# Reading side-chain changes in a minibinder for RNA polymerase RpoN

Target, RpoN (possibly a single domain of it): MDESQEAALVCRCQAGDTEAFRELIGTYKNTLFGVALLMTRDRSSAEDAVQEGLIKIWQHLPSLQKPESIKAWLVRIVVNEVKQQFRMKRLVAVPLDMADDIASEADSPEDDAIQAENRRNMRQALNTLPPEQRDAIILRFYSDLTVPEIATVMNQPQGTIKSRLNRGLARLNNGLKNQDLVQWWK

Starting minibinder, 88 residues: GPSEREARKNALRDIMADLVSKLDSGEMSEKEFRNETLDVMKDFGLNFLQFVDFMNEQKDEIFGFDEDDDDGKYSFDEVIAIVNLPQL

In silico complex, binder last:
Amino acid sequence: MDESQEAALVCRCQAGDTEAFRELIGTYKNTLFGVALLMTRDRSSAEDAVQEGLIKIWQHLPSLQKPESIKAWLVRIVVNEVKQQFRMKRLVAVPLDMADDIASEADSPEDDAIQAENRRNMRQALNTLPPEQRDAIILRFYSDLTVPEIATVMNQPQGTIKSRLNRGLARLNNGLKNQDLVQWWK
Amino acid sequence: GPSEREARKNALRDIMADLVSKLDSGEMSEKEFRNETLDVMKDFGLNFLQFVDFMNEQKDEIFGFDEDDDDGKYSFDEVIAIVNLPQL
Repeated sequence: MDESQEAALVCRCQAGDTEAFRELIGTYKNTLFGVALLMTRDRSSAEDAVQEGLIKIWQHLPSLQKPESIKAWLVRIVVNEVKQQFRMKRLVAVPLDMADDIASEADSPEDDAIQAENRRNMRQALNTLPPEQRDAIILRFYSDLTVPEIATVMNQPQGTIKSRLNRGLARLNNGLKNQDLVQWWK
Repeated sequence: GPSEREARKNALRDIMADLVSKLDSGEMSEKEFRNETLDVMKDFGLNFLQFVDFMNEQKDEIFGFDEDDDDGKYSFDEVIAIVNLPQL
């Protein structure tokens, strides 16, 4: 969806067009759910956060005045719902490796099993990070937000976001080095 | 034999240096870079951990000795994240 088409779609949503809203959310639904799932580490909590977020998105769209990024605005609302859940219910995170089984079982050739293991290892590594670093990495690399957009979503200075990304990535990659590897090139 | 392993290593290093150069220049988007890199990994028979280990060992030749974080170039850590994290 190009920038012109998206702006027109947002204007239709602001006028109360429910089909325009379904189209807008259809574009971002996987991103919104994926962010919520990675942050909550619980499918039910992620579903609840997205559902509450969508209600607030619909309610606030009419008052939205030309955001720099509609994606960042949508993500911010869902992230705020996730944070509210942590404040109210004290979520206890369950590792995502148990939630990953559904996709890998349906498509289990040997190559798909290798990719499922890689995804599980990366999710486990992300879960070792302090939440602030993990969340910045999710927003930068899963949601494909820029540092300024992440700063807006997390309500932090850009320098803080850059520091969280640098420290989080360094820690993530250091964890990967603790594996015994067969090096075919040596 | 050992010369075959060295030739494969040199080929992979040259391929990755070219891809990183295209990413740095903007000729290639992050999505395109990820997809091309995954294809290269498949062609060379590397899993992700072997790829990370290779990239780290060869990082001076692939990324160069540039400590200027503001030059618009991608770091080793960012390249690894681009390749792996959207698969979550």

The site on RpoN has two parts. Its helices present a largely nonpolar surface, including Met122, Leu126, Phe141, Leu169 and Leu176, with polar Asn118 and Asn173 alongside. A loop adds Leu181, Gln183, Trp184, Trp185 and Lys186. Binder helix 4 lies against the helical surface, helix 1 meets the tryptophans, and helix 3 reaches both parts.

All structures and outcomes here are computed predictions, unverified by experiment. Each round compares one mutation with the reference, the best design up to that point.

## Round 1: Gln50Thr

Q: Binder Gln50, in helix 3, hydrogen-bonds to the backbone of target Val182. Would Gln50Thr be worth keeping?

A: Not especially; predicted binding barely changes, and the reference stands. The shorter threonine gives up the hydrogen bond and rests against target Trp185, which may be a roughly even trade.

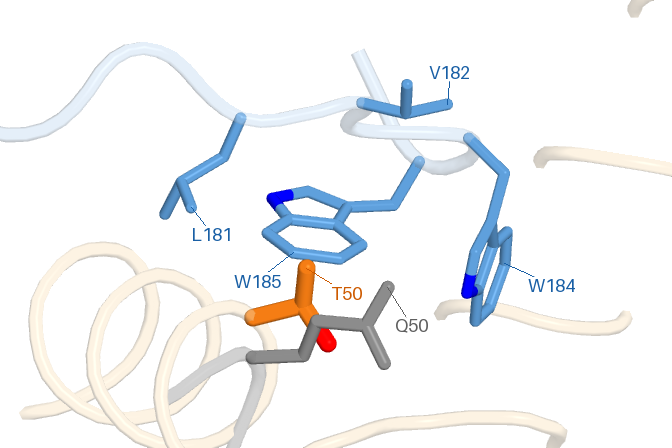
Gln50Thr near target Val182 and Trp185, with the old side chain gray, the new one orange and target residues blue. Throughout, dashed lines are the polar contacts of just the one model drawn; a bond that most other predictions lack is treated as absent in the text.

## Round 2: Leu85Ile

Q: Binder Leu85, in helix 4, sits among target Met122, Leu126, Phe141 and Leu172. After Leu85Ile, does binding go down?

A: No, it is predicted to go up, and this becomes the reference. Isoleucine keeps the first three partners and exchanges Leu172 for Ile137 and Tyr142. Branching closer to the backbone may fit this nonpolar patch better, though binder Leu88 also shifts, from target Arg123 to Arg119 and Tyr142.

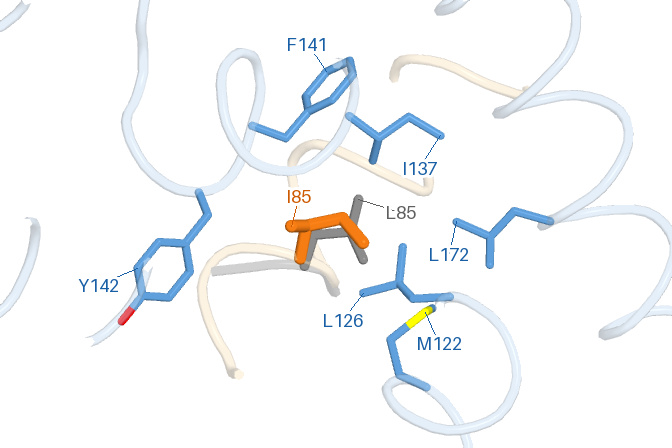
Leu85Ile among target Met122, Leu126, Ile137, Phe141, Tyr142 and Leu172.

## Round 3: Gln50Glu

Q: Binder Gln50 now only grazes target Leu181, Val182 and Trp185. Is Gln50Glu likely to strengthen binding?

A: No, it is predicted to weaken it greatly and is dropped. The variant cannot be placed reliably on the target, so there are no contacts to read. Since neutral glutamine and threonine both serve, a negative charge beside these nonpolar residues may be the difficulty.

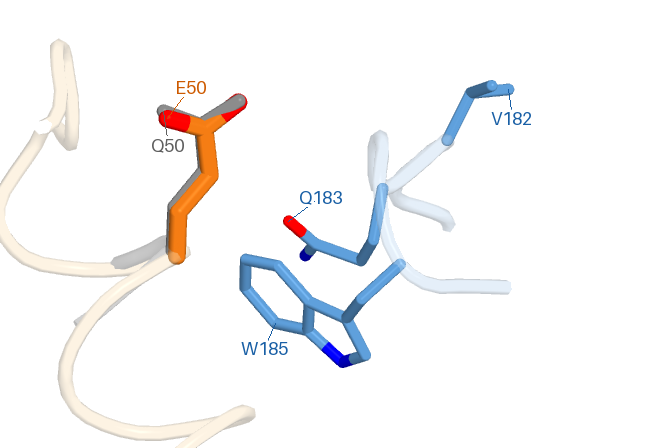
Gln50Glu laid onto the earlier design's pose, beside target Val182, Gln183 and Trp185.

## Round 4: Phe48Met

Q: Binder Phe48, in helix 3, lies against target Met122 and Leu176. Is Phe48Met bad news for binding?

A: Yes, predicted binding suffers badly, and the reference is unchanged. A flexible chain replaces a rigid ring, but no trustworthy bound arrangement emerges, so contacts cannot explain the loss.

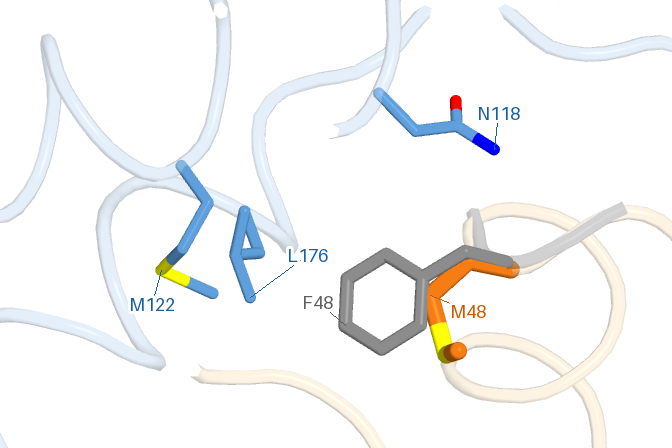
Phe48Met laid onto the earlier design's pose, beside target Asn118, Met122 and Leu176.

## Round 5: Asp77Asn

Q: Binder Asp77, in helix 4, touches target Leu169 and Asn173 and hydrogen-bonds to the latter. Does the Asp77Asn variant bind more tightly than the reference?

A: Yes, more tightly in the model, and the mutation joins Leu85Ile. Asparagine keeps both partners and a side-chain hydrogen bond to Asn173, though a backbone one goes. A neutral amide probably costs less than a charge to shield from water beside Leu169. Binder Phe44 also regains contact with target Trp184.

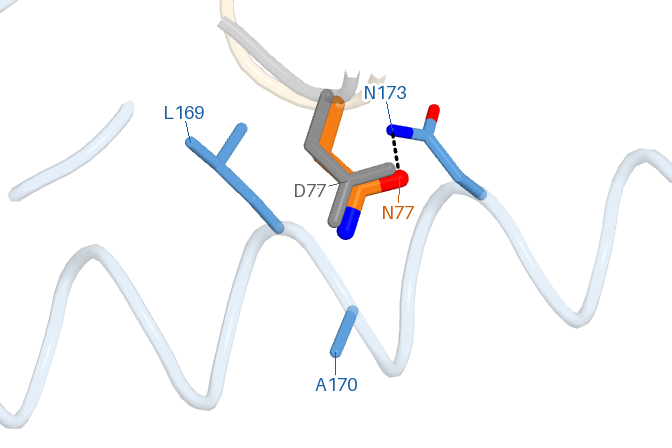
Asp77Asn with target Leu169, Ala170 and Asn173.

## Round 6: Phe48Met

Q: With Asn77 in place, binder Phe48 contacts target Asn118, Met122 and Leu176. Would Phe48Met be worth keeping in this background?

A: Yes, predicted binding improves, and the mutation is carried forward. Methionine holds Asn118 and Met122 but leaves Leu176, while binder Leu49 picks up target Gln179. These contacts do not explain the reversal from round 4. Only binder position 77 differs, so the result may depend on background, or on uncertainty in placing the earlier variant.

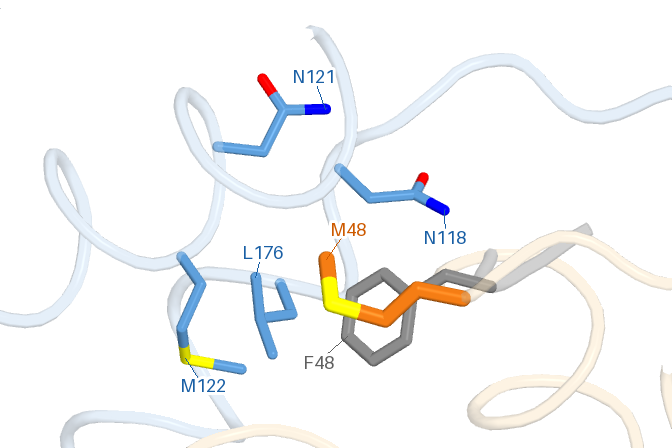
Phe48Met with target Asn118, Asn121, Met122 and Leu176.

## Round 7: Ala7Glu

Q: Binder Ala7, in helix 1, has no lasting contact with the target. After Ala7Glu, does binding go down?

A: Yes, it goes down in the prediction, so alanine stays. Glutamate finds no steady partner either. Around target Trp184, binder Leu12 gains a contact and binder Phe44 loses a backbone hydrogen bond. An indirect shift of helix 1 is possible, but the cause is unclear.

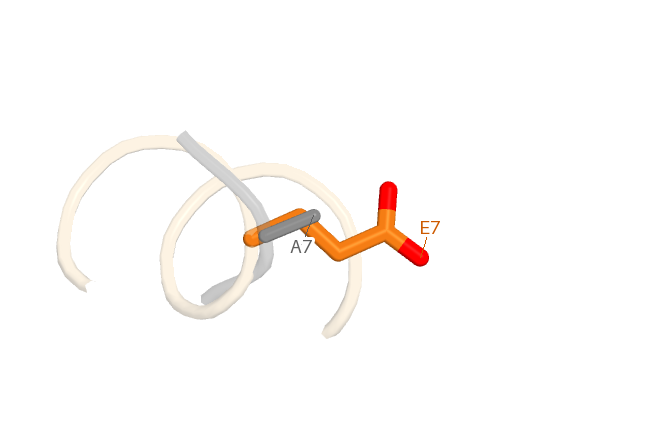
Ala7Glu, with no target residue close enough to draw.

## Round 8: Met48Leu

Q: Binder Met48 rests on target Asn118 and Met122. Is Met48Leu likely to strengthen binding?

A: No, it is predicted to be neutral, and methionine remains. Leucine keeps both contacts, reaches target Leu176 and adds a backbone hydrogen bond to Asn118. The two similarly sized nonpolar side chains seem to serve equally well, despite leucine's extra contacts.

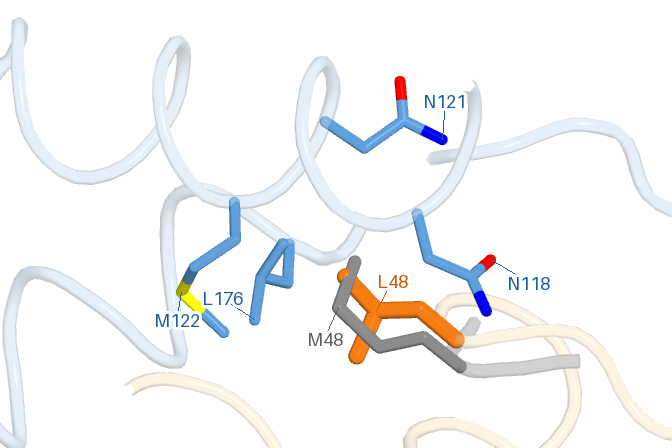
Met48Leu with target Asn118, Asn121, Met122 and Leu176.

## Round 9: Asp53Ala

Q: Binder Asp53, in helix 3, hydrogen-bonds to target Gln183. Is Asp53Ala bad news for binding?

A: Yes, modelled binding falls sharply, and aspartate is retained. Alanine touches target Leu181, but its methyl group cannot hydrogen-bond to Gln183. Binder Gln50 also loses a bond to the backbone of target Val182, suggesting that the aspartate helps hold this loop against helix 3.

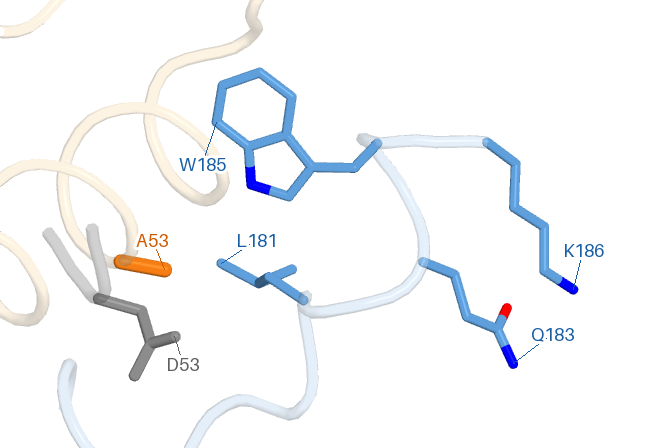
Asp53Ala with target Leu181, Gln183, Trp185 and Lys186.

## Round 10: Asp53Thr

Q: Asp53Thr puts a hydroxyl-bearing side chain where the binder's aspartate bonds to target Gln183. Does this variant bind more tightly than the reference?

A: No, far less tightly by prediction, and it is set aside. Like alanine, threonine meets target Leu181 and misses the Gln183 bond. Polarity alone appears insufficient; the position probably needs the reach or charge of the carboxylate, with target Lys186 nearby.

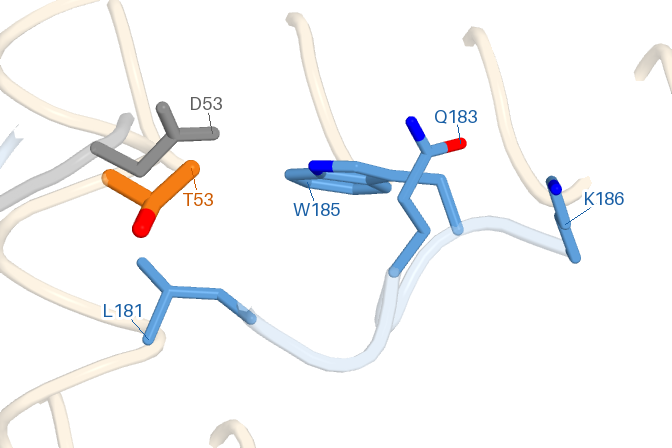
Asp53Thr with target Leu181, Gln183, Trp185 and Lys186.

## Round 11: Phe76Val

Q: Binder Phe76, in helix 4, makes no consistent contact with the target. Would Phe76Val be worth keeping?

A: Yes, computed binding improves, and this becomes the reference. Valine only brushes target Asn173, but binder Asn56 gains a hydrogen bond to that residue, and binder Arg5 gains one to the backbone of target Trp184. Although some packing is lost elsewhere, removing the bulky ring may let the helices settle more favorably.

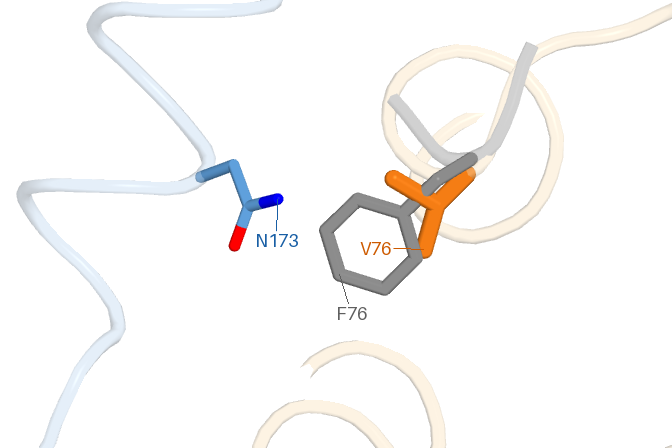
Phe76Val with target Asn173.

## Round 12: Met48Leu

Q: Binder Met48 now touches target Asn118, Asn121 and Met122, with a backbone hydrogen bond to Asn118. After Met48Leu, does binding go down?

A: No, predicted binding stays level, and the reference holds. Leucine loses Asn121 but preserves the rest. As in round 8, either side chain appears to cover Asn118 and Met122 adequately.

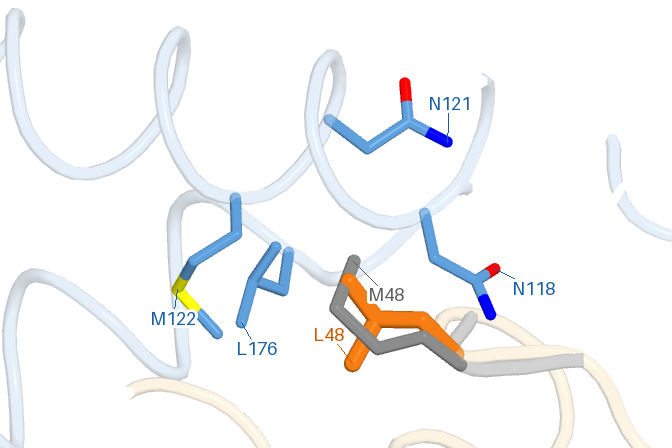
Met48Leu beside target Asn118, Asn121, Met122 and Leu176.

## Round 13: Lys9Arg

Q: Binder Lys9, in helix 1, lies against target Trp185. Is Lys9Arg likely to strengthen binding?

A: No, it is expected to weaken it severely, so lysine stays. Arginine still meets Trp185, but binder Arg5 loses its bond to target Trp184, and binder Met48 leaves target Asn118. New contacts, including a salt bridge from binder Glu57 to target Lys186, do not compensate. The charge is unchanged, so arginine's broader tip may be displacing the binder.

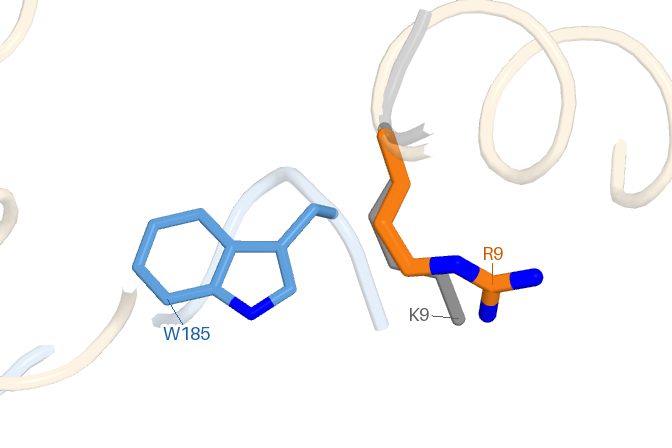
Lys9Arg beside target Trp185, with the old binder laid onto the new pose.

## Round 14: Glu78Leu

Q: Binder Glu78, in helix 4, just skims target Phe141 and Leu169. Is Glu78Leu bad news for binding?

A: No, the prediction is neutral, and the mutation is not adopted. Leucine settles against both residues, as suits their nonpolar character. The contacts do not show why this brings no gain.

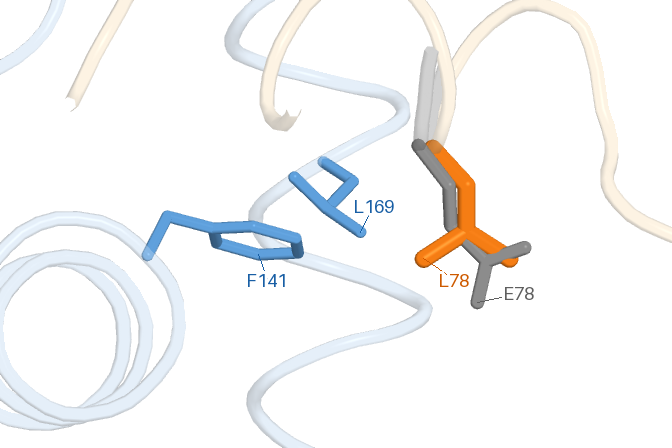
Glu78Leu with target Phe141 and Leu169.

## Round 15: Val52Asp

Q: Binder Val52, in helix 3, presses against target Leu176. Does the Val52Asp variant bind more tightly than the reference?

A: No, much less tightly in the model, and valine is kept. Aspartate makes only glancing contact with target Met122 and Leu176, and binder Asp53 loses a salt bridge to target Lys186. The likely cost is exchanging nonpolar packing for a charge with no partner.

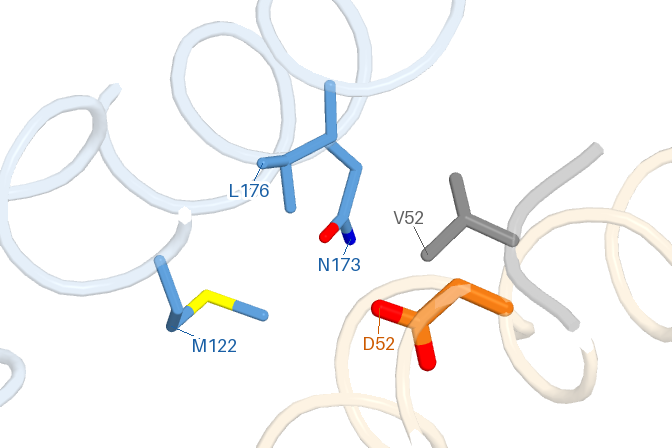
Val52Asp with target Met122, Asn173 and Leu176.

## The final design: Phe48Met/Phe76Val/Asp77Asn/Leu85Ile

The best design is the one from round 11, which is predicted to bind far better than the start.

Final sequence: GPSEREARKNALRDIMADLVSKLDSGEMSEKEFRNETLDVMKDFGLNMLQFVDFMNEQKDEIFGFDEDDDDGKYSVNEVIAIVNIPQL

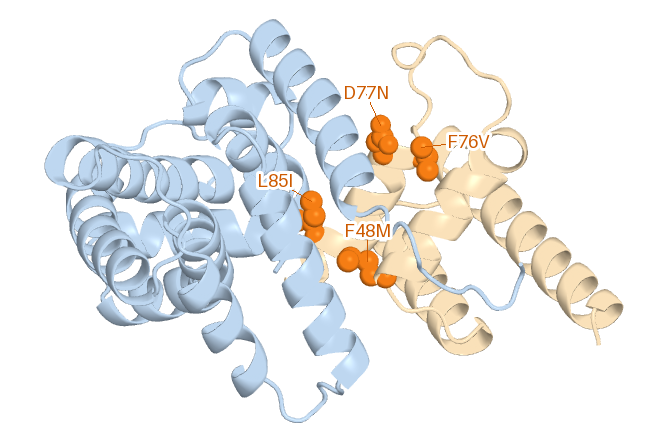
The whole final complex, target pale blue and binder pale orange, with Phe48Met/Phe76Val/Asp77Asn/Leu85Ile as orange spheres.

## What RpoN wants from a binder

On the target's helices, the predictions favor nonpolar binder side chains: isoleucine at 85 against Met122, Phe141 and Tyr142, valine at 52 against Leu176, and methionine or leucine at 48 against Asn118 and Met122. That preference at 48 appears only with asparagine at binder position 77, a neutral hydrogen-bond partner for target Asn173. At neighboring binder position 76, valine is favored over phenylalanine.

At the target's loop, they favor aspartate at binder position 53, engaging Gln183 and Lys186, and lysine at binder position 9, lying against Trp185.

The predictions argue against acidic replacements at binder positions 7, 50 and 52, alanine or threonine at 53, and arginine at 9. Threonine at 50 and leucine at 78 are tolerated but offer no expected gain.